Q: What is the target, and how does the starting design sit on it?

A: The target is histidine-containing phosphotransfer protein 4-like from Diospyros lotus, possibly one domain of it: MDRRQLVSMRQSLFDEGFLGEKFDELRELQDDDFVEEIVTVFFAESAQSIQKIEKECVEITPIDFSKLNTYLHKIKGSCSSIGAKKVLNECLQFRVYCNAGYEEGCKIALQHLKKELSTLKEQLDAYFQHEFPQVRTQVEYWAADGLEY

The starting design is a 77-residue helical minibinder: MDPESRIEEIIDFLERWFEEAKEGDDIEDKIYELRFLIAILPVLARRGDFSEAEYERLMDALEEVEEMLEELLEEED

Structure prediction before any mutation:
């Protein structure tokens, strides 16, 4: 794939709302493979937070909505930092249910959040595979450790 | 890029980010954004070949900004 196709893929990610302005701000700090390493940290931390959220929502009774809100804040902050707009929107909806103490809503929102994270990972994996094949292999390794499909 | 230039570039980014956070409506969200920036600091240090002293300077700056944001959040309560 040539450079014009990579620019088109990146623009499609922005046009579809997967990424926002914060993603470009990160790219301006250093070079392009810095951004892929940041995305690796994002998915690793998100996977850890998802594990804690899932334990709280599914395995622990009653749900501690204060702890759940804390884990959601961490994912939300990561999404804001990298400009992951679709995942951010799912976090916002999840927080509405969490603040309302709506247990069933939280369980549904967790599934939506996991799906959007997985979709974003697929999109970014395709983008980085084209740009940085060596770094992409490392990104897949990190993401596989914490996320379920 | 030399170590001093890399550190200054990151500090300039933090200053801009802090100014946006200070003017924002939800300081708690900005605190968690900063905590993610702290989580990526090891990546920055590895790529920039930062000395231990330089890493400590960056960590101190990030933690100071985090403390300032937490103080602002407490004043809103």
């Amino acid at each position: 794939m040539d450079r014009r196709q990579l620019v088109s893929m990146r623009q499609s990610l922005f046009d579809e709302g997967f990424l926002g302005e914060k993603f470009d701000e990160l790219r301006e700090l250093q070079d392009d493979d810095f951004v892929e390493e940041i995305v690796t940290v994002f998915f690793a931390e998100s996977a850890q937070s998802i594990q804690k959220i899932e334990k709280e929502c599914v395995e622990i009774t009653p749900i501690d909505f204060s702890k759940l809100n804390t884990y959601l804040h961490k994912i939300k902050g990561s999404c804001s930092s990298i400009g992951a707009k679709k995942v951010l929107n799912e976090c916002l909806q999840f927080r509405v249910y969490c603040n309302a103490g709506y247990e069933e809503g939280c369980k549904i929102a967790l599934q939506h959040l996991k799906k959007e994270l997985s979709t974003l990972k697929e999109q970014l994996d395709a983008y980085f595979q084209h740009e940085f094949p060596q770094v992409r292999t490392q990104v897949e390794y990190w993401a596989a450790d914490g996320l379920e499909y | 890029m030399d170590p001093e230039s890399r550190i200054e570039e990151i500090i300039d980014f933090l200053e801009r980010w802090f100014e946006e956070a200070k003017e924002g409506d939800d300081i708690e969200d900005k605190i968690y954004e900063l905590r993610f920036l702290i989580a990526i600091l090891p990546v920055l240090a590895r790529r920039g070949d930062f000395s231990e002293a330089e890493y400590e300077r960056l960590m101190d700056a990030l933690e100071e900004v985090e403390e300032m944001l937490e103080e602002l959040l407490e004043e809103e309560d």

It has no reliably modelled position on the target. All structures and binding changes here are computed, not measured.

Q: The first trial makes Y32E and E33Y in the binder's second helix, where no contacts can be assigned. What happens?

A: Predicted binding is weaker, and the placement stays uncertain.

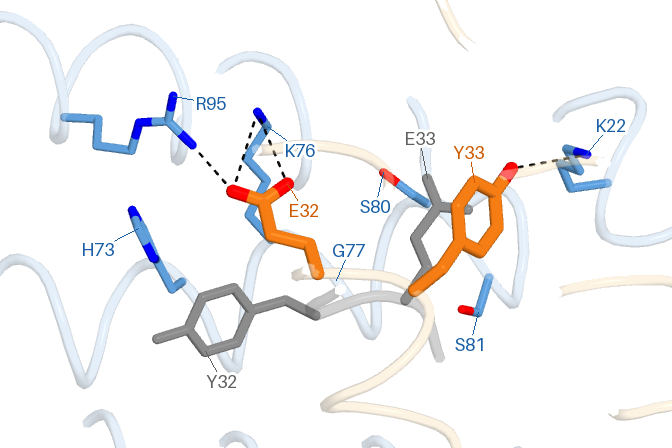
Y32E and E33Y with target K22, H73, K76 and S81; old side chains are gray, new ones orange and target residues blue. Throughout, dashed lines are the polar contacts of just the one model drawn; some don't hold up in repeat predictions, and the text doesn't count them.

Q: And Y32K alone?

A: It is also a poorer predicted binder, with no dependable pose to explain why.

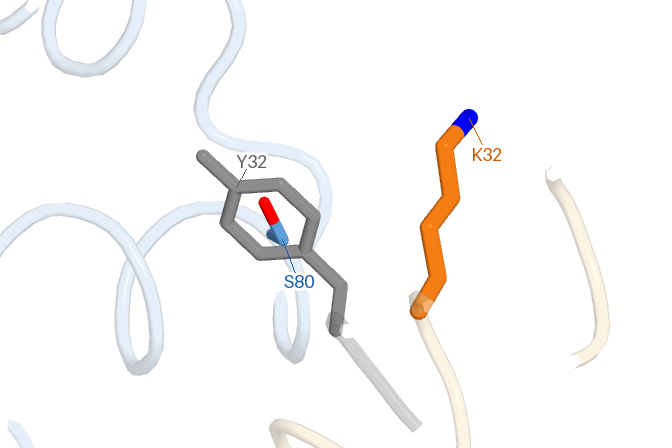
Y32K with target S80, the old binder overlaid on the new pose.

Q: What about E9Q and W17Q, in the first helix, again without known contacts?

A: Predicted binding is stronger, making this the current lead. The binder now has a defined position: Q17 hydrogen-bonds to target K22, while Q9 only grazes target E28 and L29. A polar amide may suit that lysine better than a bulky tryptophan, though neither substitution is tested alone.

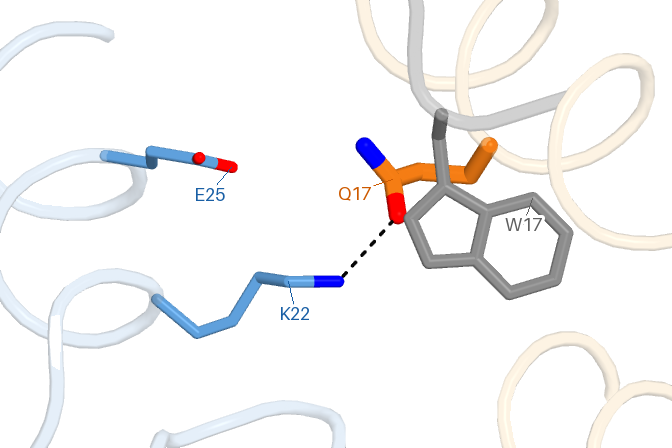
W17Q with target K22 and E25.

Q: L14 has no lasting target contact. How does L14F fare?

A: Predicted binding weakens and the pose becomes uncertain. Target contacts don't explain it.

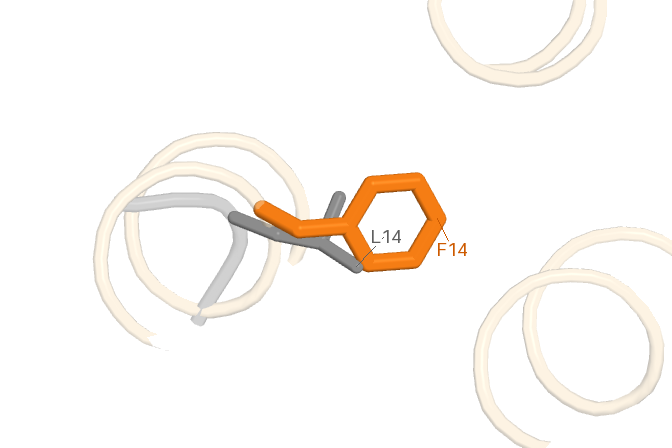
L14F, with no target residue close enough to draw.

Q: Next come E8D, E28Y and E33M. E8 has no steady partner, and E28 rests on target H73. E33 salt-bridges to target K22 and lies against G77, S80 and S81.

A: This is a poorer predicted binder, with no reliable placement. Losing the salt bridge may matter in this lead, but three things change at once.

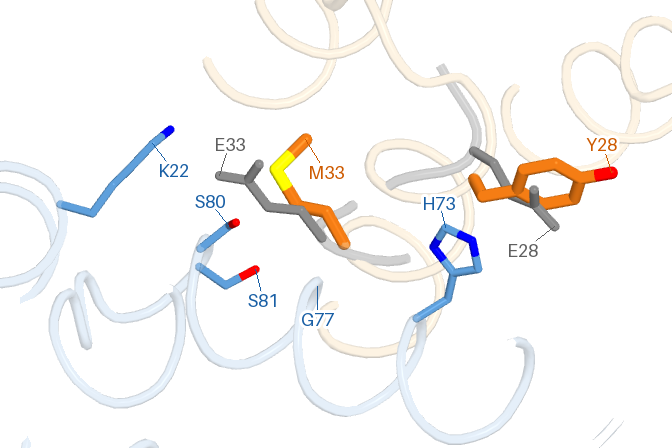
E33M and E28Y with target K22, H73, G77, S80 and S81.

Q: Suppose E33M comes with A39S, where A39 touches target L147 and Y149?

A: Again predicted binding is weaker and the pose unresolved. This lead may rely on E33's polar contacts, A39's packing, or both.

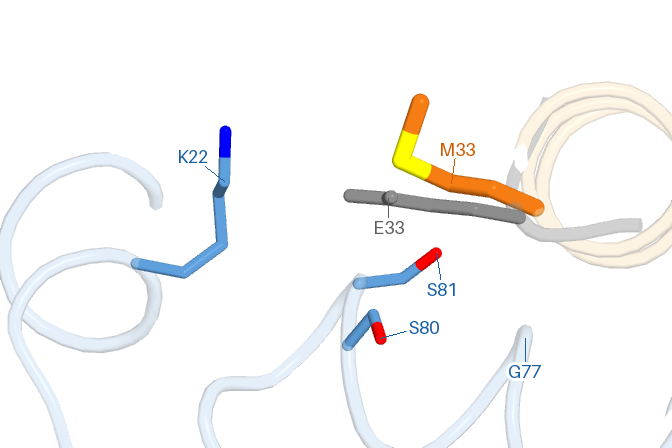
E33M with target K22, G77, S80 and S81.

Q: What of D29K, F36L and R47M? D29 salt-bridges to target K76 and R95, F36 nestles against target I38, F42, S78 and S81, and R47 pairs with target E37.

A: Predicted binding is far weaker, and no clear pose remains. Plausible causes are a positive charge facing positive residues, a smaller hydrophobic anchor and a lost salt bridge.

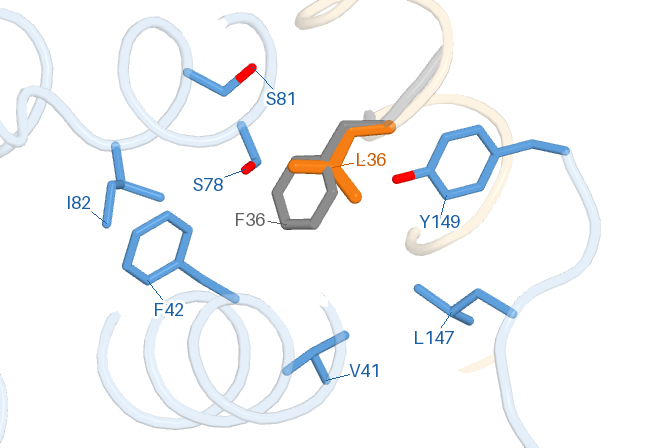
F36L with target V41, F42, S78, S81 and I82, the variant overlaid on the earlier pose.

Q: F13 lies on target L26 and L29, and L37 on target S81. What do F13L and L37R do?

A: They give a poorer predicted binder whose position is uncertain. Leucine may cover the target's leucines less well, or arginine may be hard to accommodate.

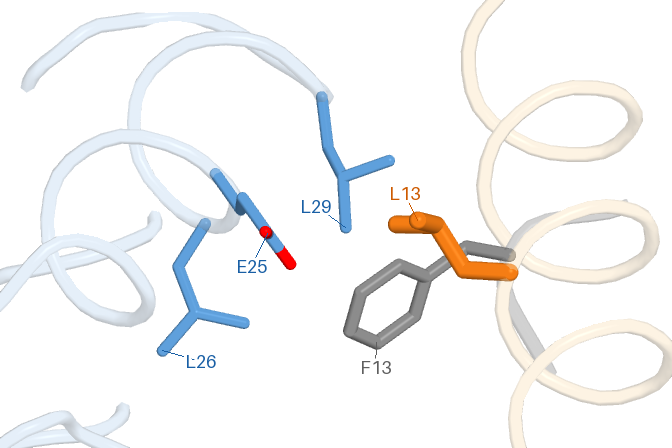
F13L with target E25, L26 and L29, the variant overlaid on the earlier pose.

Q: How about E28Y with Y32G? Both old residues touch target H73, and Y32 also reaches K74.

A: Predicted binding falls. Without a trustworthy pose, the cause is unclear.

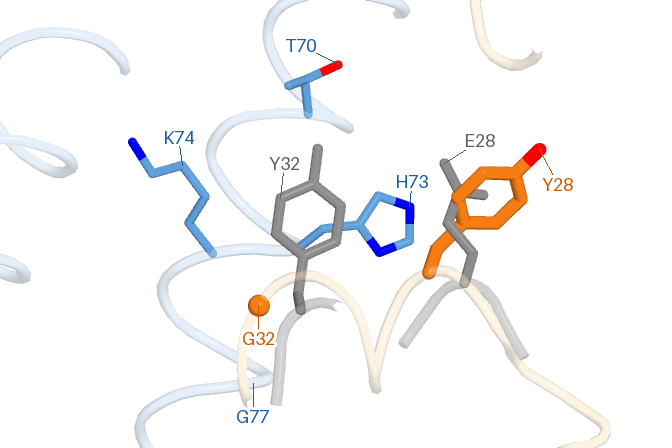
Y32G and E28Y with target T70, H73, K74 and G77.

Q: Now E28Y joins F13Y and L44A. F13 covers the two target leucines, and L44 meets target F34, E37, I38 and W142.

A: The result is a better predicted binder and becomes the current lead. Y13 keeps both leucines and adds target E25, perhaps because tyrosine suits a greasy patch with a polar rim. Y28 stays on target H73, and A44 gives up only W142. Binder F36 gains target I82, and V43 gains target E37. No single substitution can take the credit.

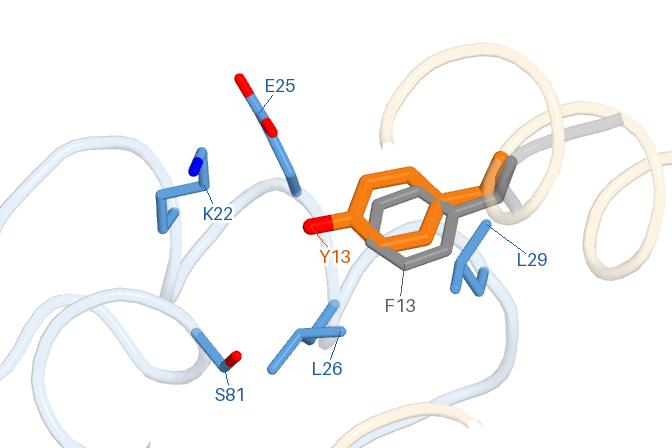
F13Y with target K22, E25, L26, L29 and S81.

Q: What if this lead takes E33M, A39S and A61V? E33 still pairs with target K22 and hydrogen-bonds to S80 and S81; neither alanine has a steady contact.

A: Predicted binding strengthens, and all three carry forward. The binder shifts: M33 rests on target G77, S39 hydrogen-bonds to target E45, and V61 finds no partner. Binder E20 takes over the salt bridge to K22, while R6 and Q17 gain target D31 and E25, respectively. Binder D26 loses target R95, and D29 loses H73. E33M with A39S fared worse earlier, so their effect seems to depend on the surrounding sequence.

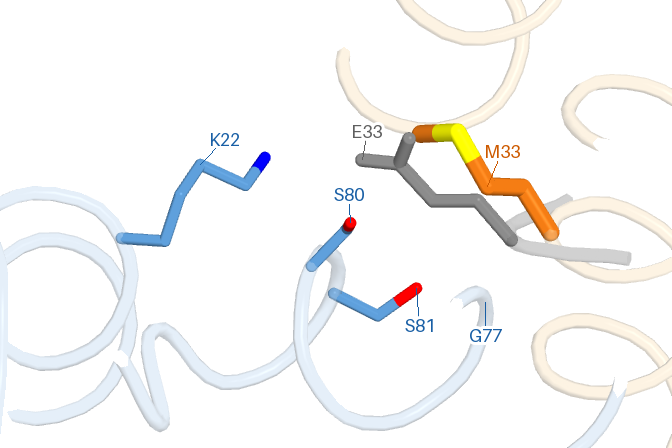
E33M with target K22, G77, S80 and S81.

Q: Consider Y28R, Y32N and F36H. The tyrosines lie on target H73, Y32 also on K74, and F36 sits among target I38, F42, S78, S81 and I82.

A: That is a much poorer predicted binder. R28 and N32 keep their partners. H36 hydrogen-bonds to target E45 and S81 but leaves I38, F42 and I82, suggesting that polar bonds don't repay the lost hydrophobic packing.

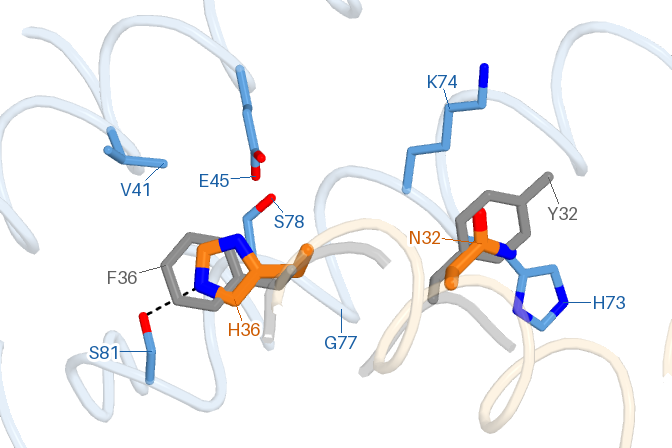
F36H and Y32N with target V41, E45, H73, K74, S78 and S81.

Q: And Y28M with D29G, replacing the ring on target H73 and the salt bridge to target K76?

A: Predicted binding drops sharply, and the placement becomes unreliable. Glycine removes the charge pair and may loosen the helix, though losing the ring could contribute.

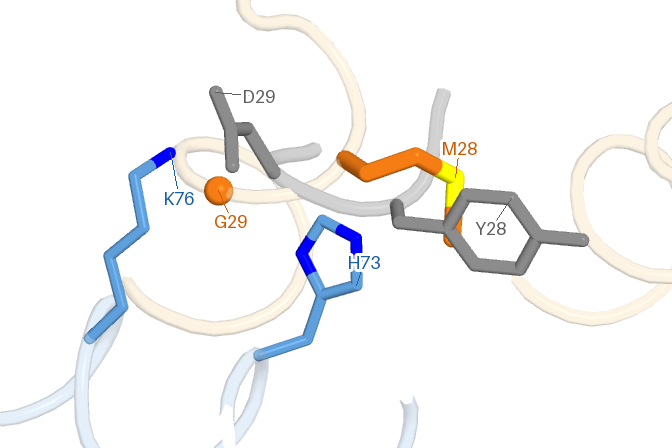
D29G and Y28M with target H73 and K76.

Q: What about Y32G with E54Q? Y32 leans on target H73 and K74; E54, in the third helix, has no regular partner.

A: Together they make a better predicted binder, the new current lead. G32 merely brushes the target, Q54 has no steady contact, and binder F36 gains target V41. Removing bulk might let the helix settle, but Y32G fared worse alongside E28Y in an earlier lead, so context or E54Q may matter.

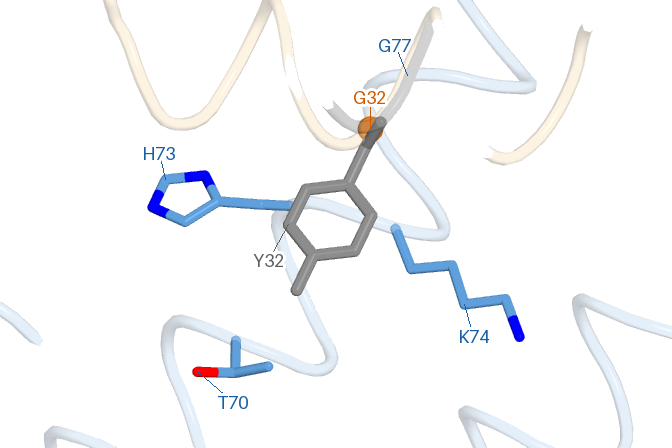
Y32G with target T70, H73, K74 and G77.

Q: F36 occupies its hydrophobic site, and A44 touches target F34. What follows from F36W and A44Y?

A: Predicted binding is much weaker. W36 hydrogen-bonds to target S81 but loses I82, and Y44 adds target I38. Binder Q17 trades its bonds with target K22 and E25 for one to S81, and V43 leaves target F34. The larger rings probably push the binder out of its fit.

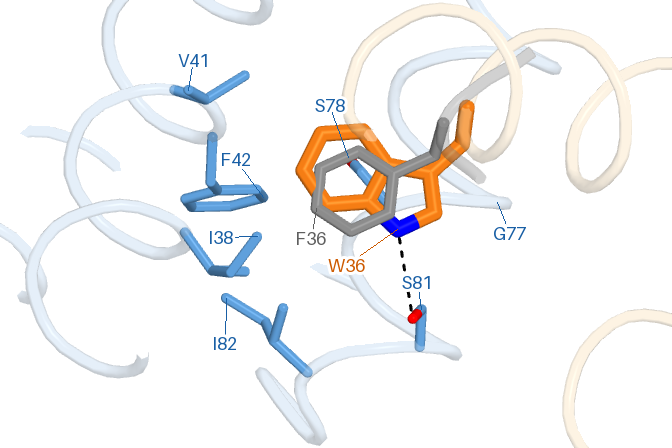
F36W with target I38, V41, F42, S78, S81 and I82.

Q: And F36Y at that same site, with D26W in a loop where D26 again salt-bridges to target R95?

A: The pair gives a poorer predicted binder. W26 touches R95 without the charge pairing, and Y36 loses target V41 and F42. Binder M33 and I40 also lose contacts. The hydroxyl may sit badly among hydrophobic residues, but the lost salt bridge could count too.

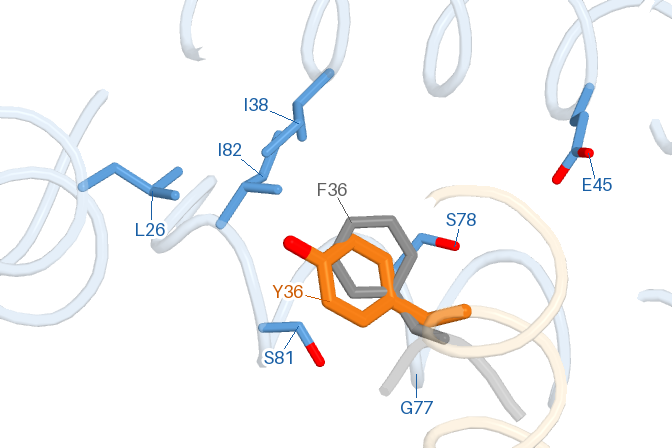
F36Y with target L26, I38, E45, S78, S81 and I82.

Q: A21, in the first helix, has no persistent target contact. What does A21I do?

A: Predicted binding is stronger, and the substitution is kept. I21 makes no steady contact either, and binder F36 loses target V41, so the contacts don't explain the gain. Better packing within the binder is one possibility.

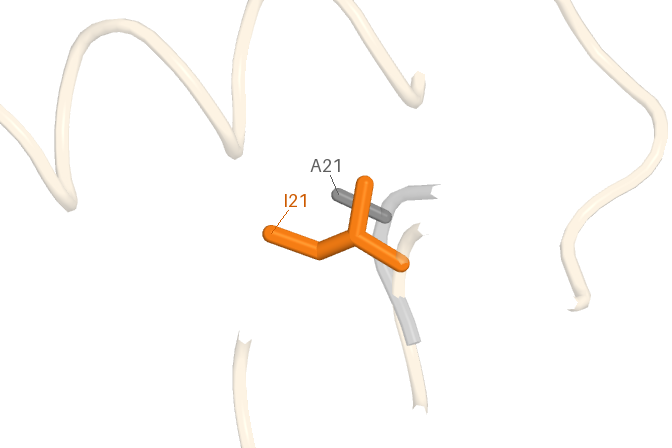
A21I, with no target residue close enough to draw.

Q: Which design is best overall?

A: That one, a far better predicted binder than the start, with a confidently modelled interface. It carries E9Q, F13Y, W17Q, A21I, E28Y, Y32G, E33M, A39S, L44A, E54Q and A61V: MDPESRIEQIIDYLERQFEEIKEGDDIYDKIGMLRFLISILPVAARRGDFSEAQYERLMDVLEEVEEMLEELLEEED

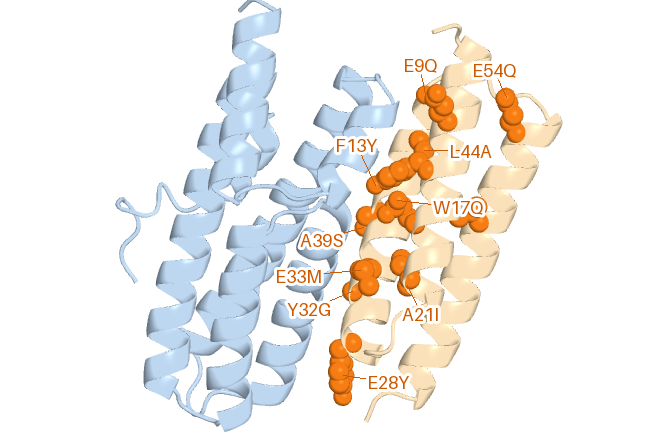
The final complex, target pale blue and binder pale orange, with side chains that differ from the start as orange spheres.

Q: What does this target want from a binder?

A: The predictions favor a hydrophobic center: binder F36 against target I38, F42 and I82, supported by I10, I40, V43 and a small A44 around target F34, I38 and V41. They favor aromatic rings at binder positions 13, over target L26 and L29, and 28, on target H73, with M33 against target G77.

Around these, they favor matched polar partners: binder R16, Q17 and E20 at target K22 and E25, D29 at target K76, S39 at target E45, and R6, R46 and R47 at target D31 and E37.

They argue against replacing F36 or removing the negative charge at binder position 29, since every variant doing either has weaker predicted binding. Those substitutions always come with others, however, so their individual costs remain inferences.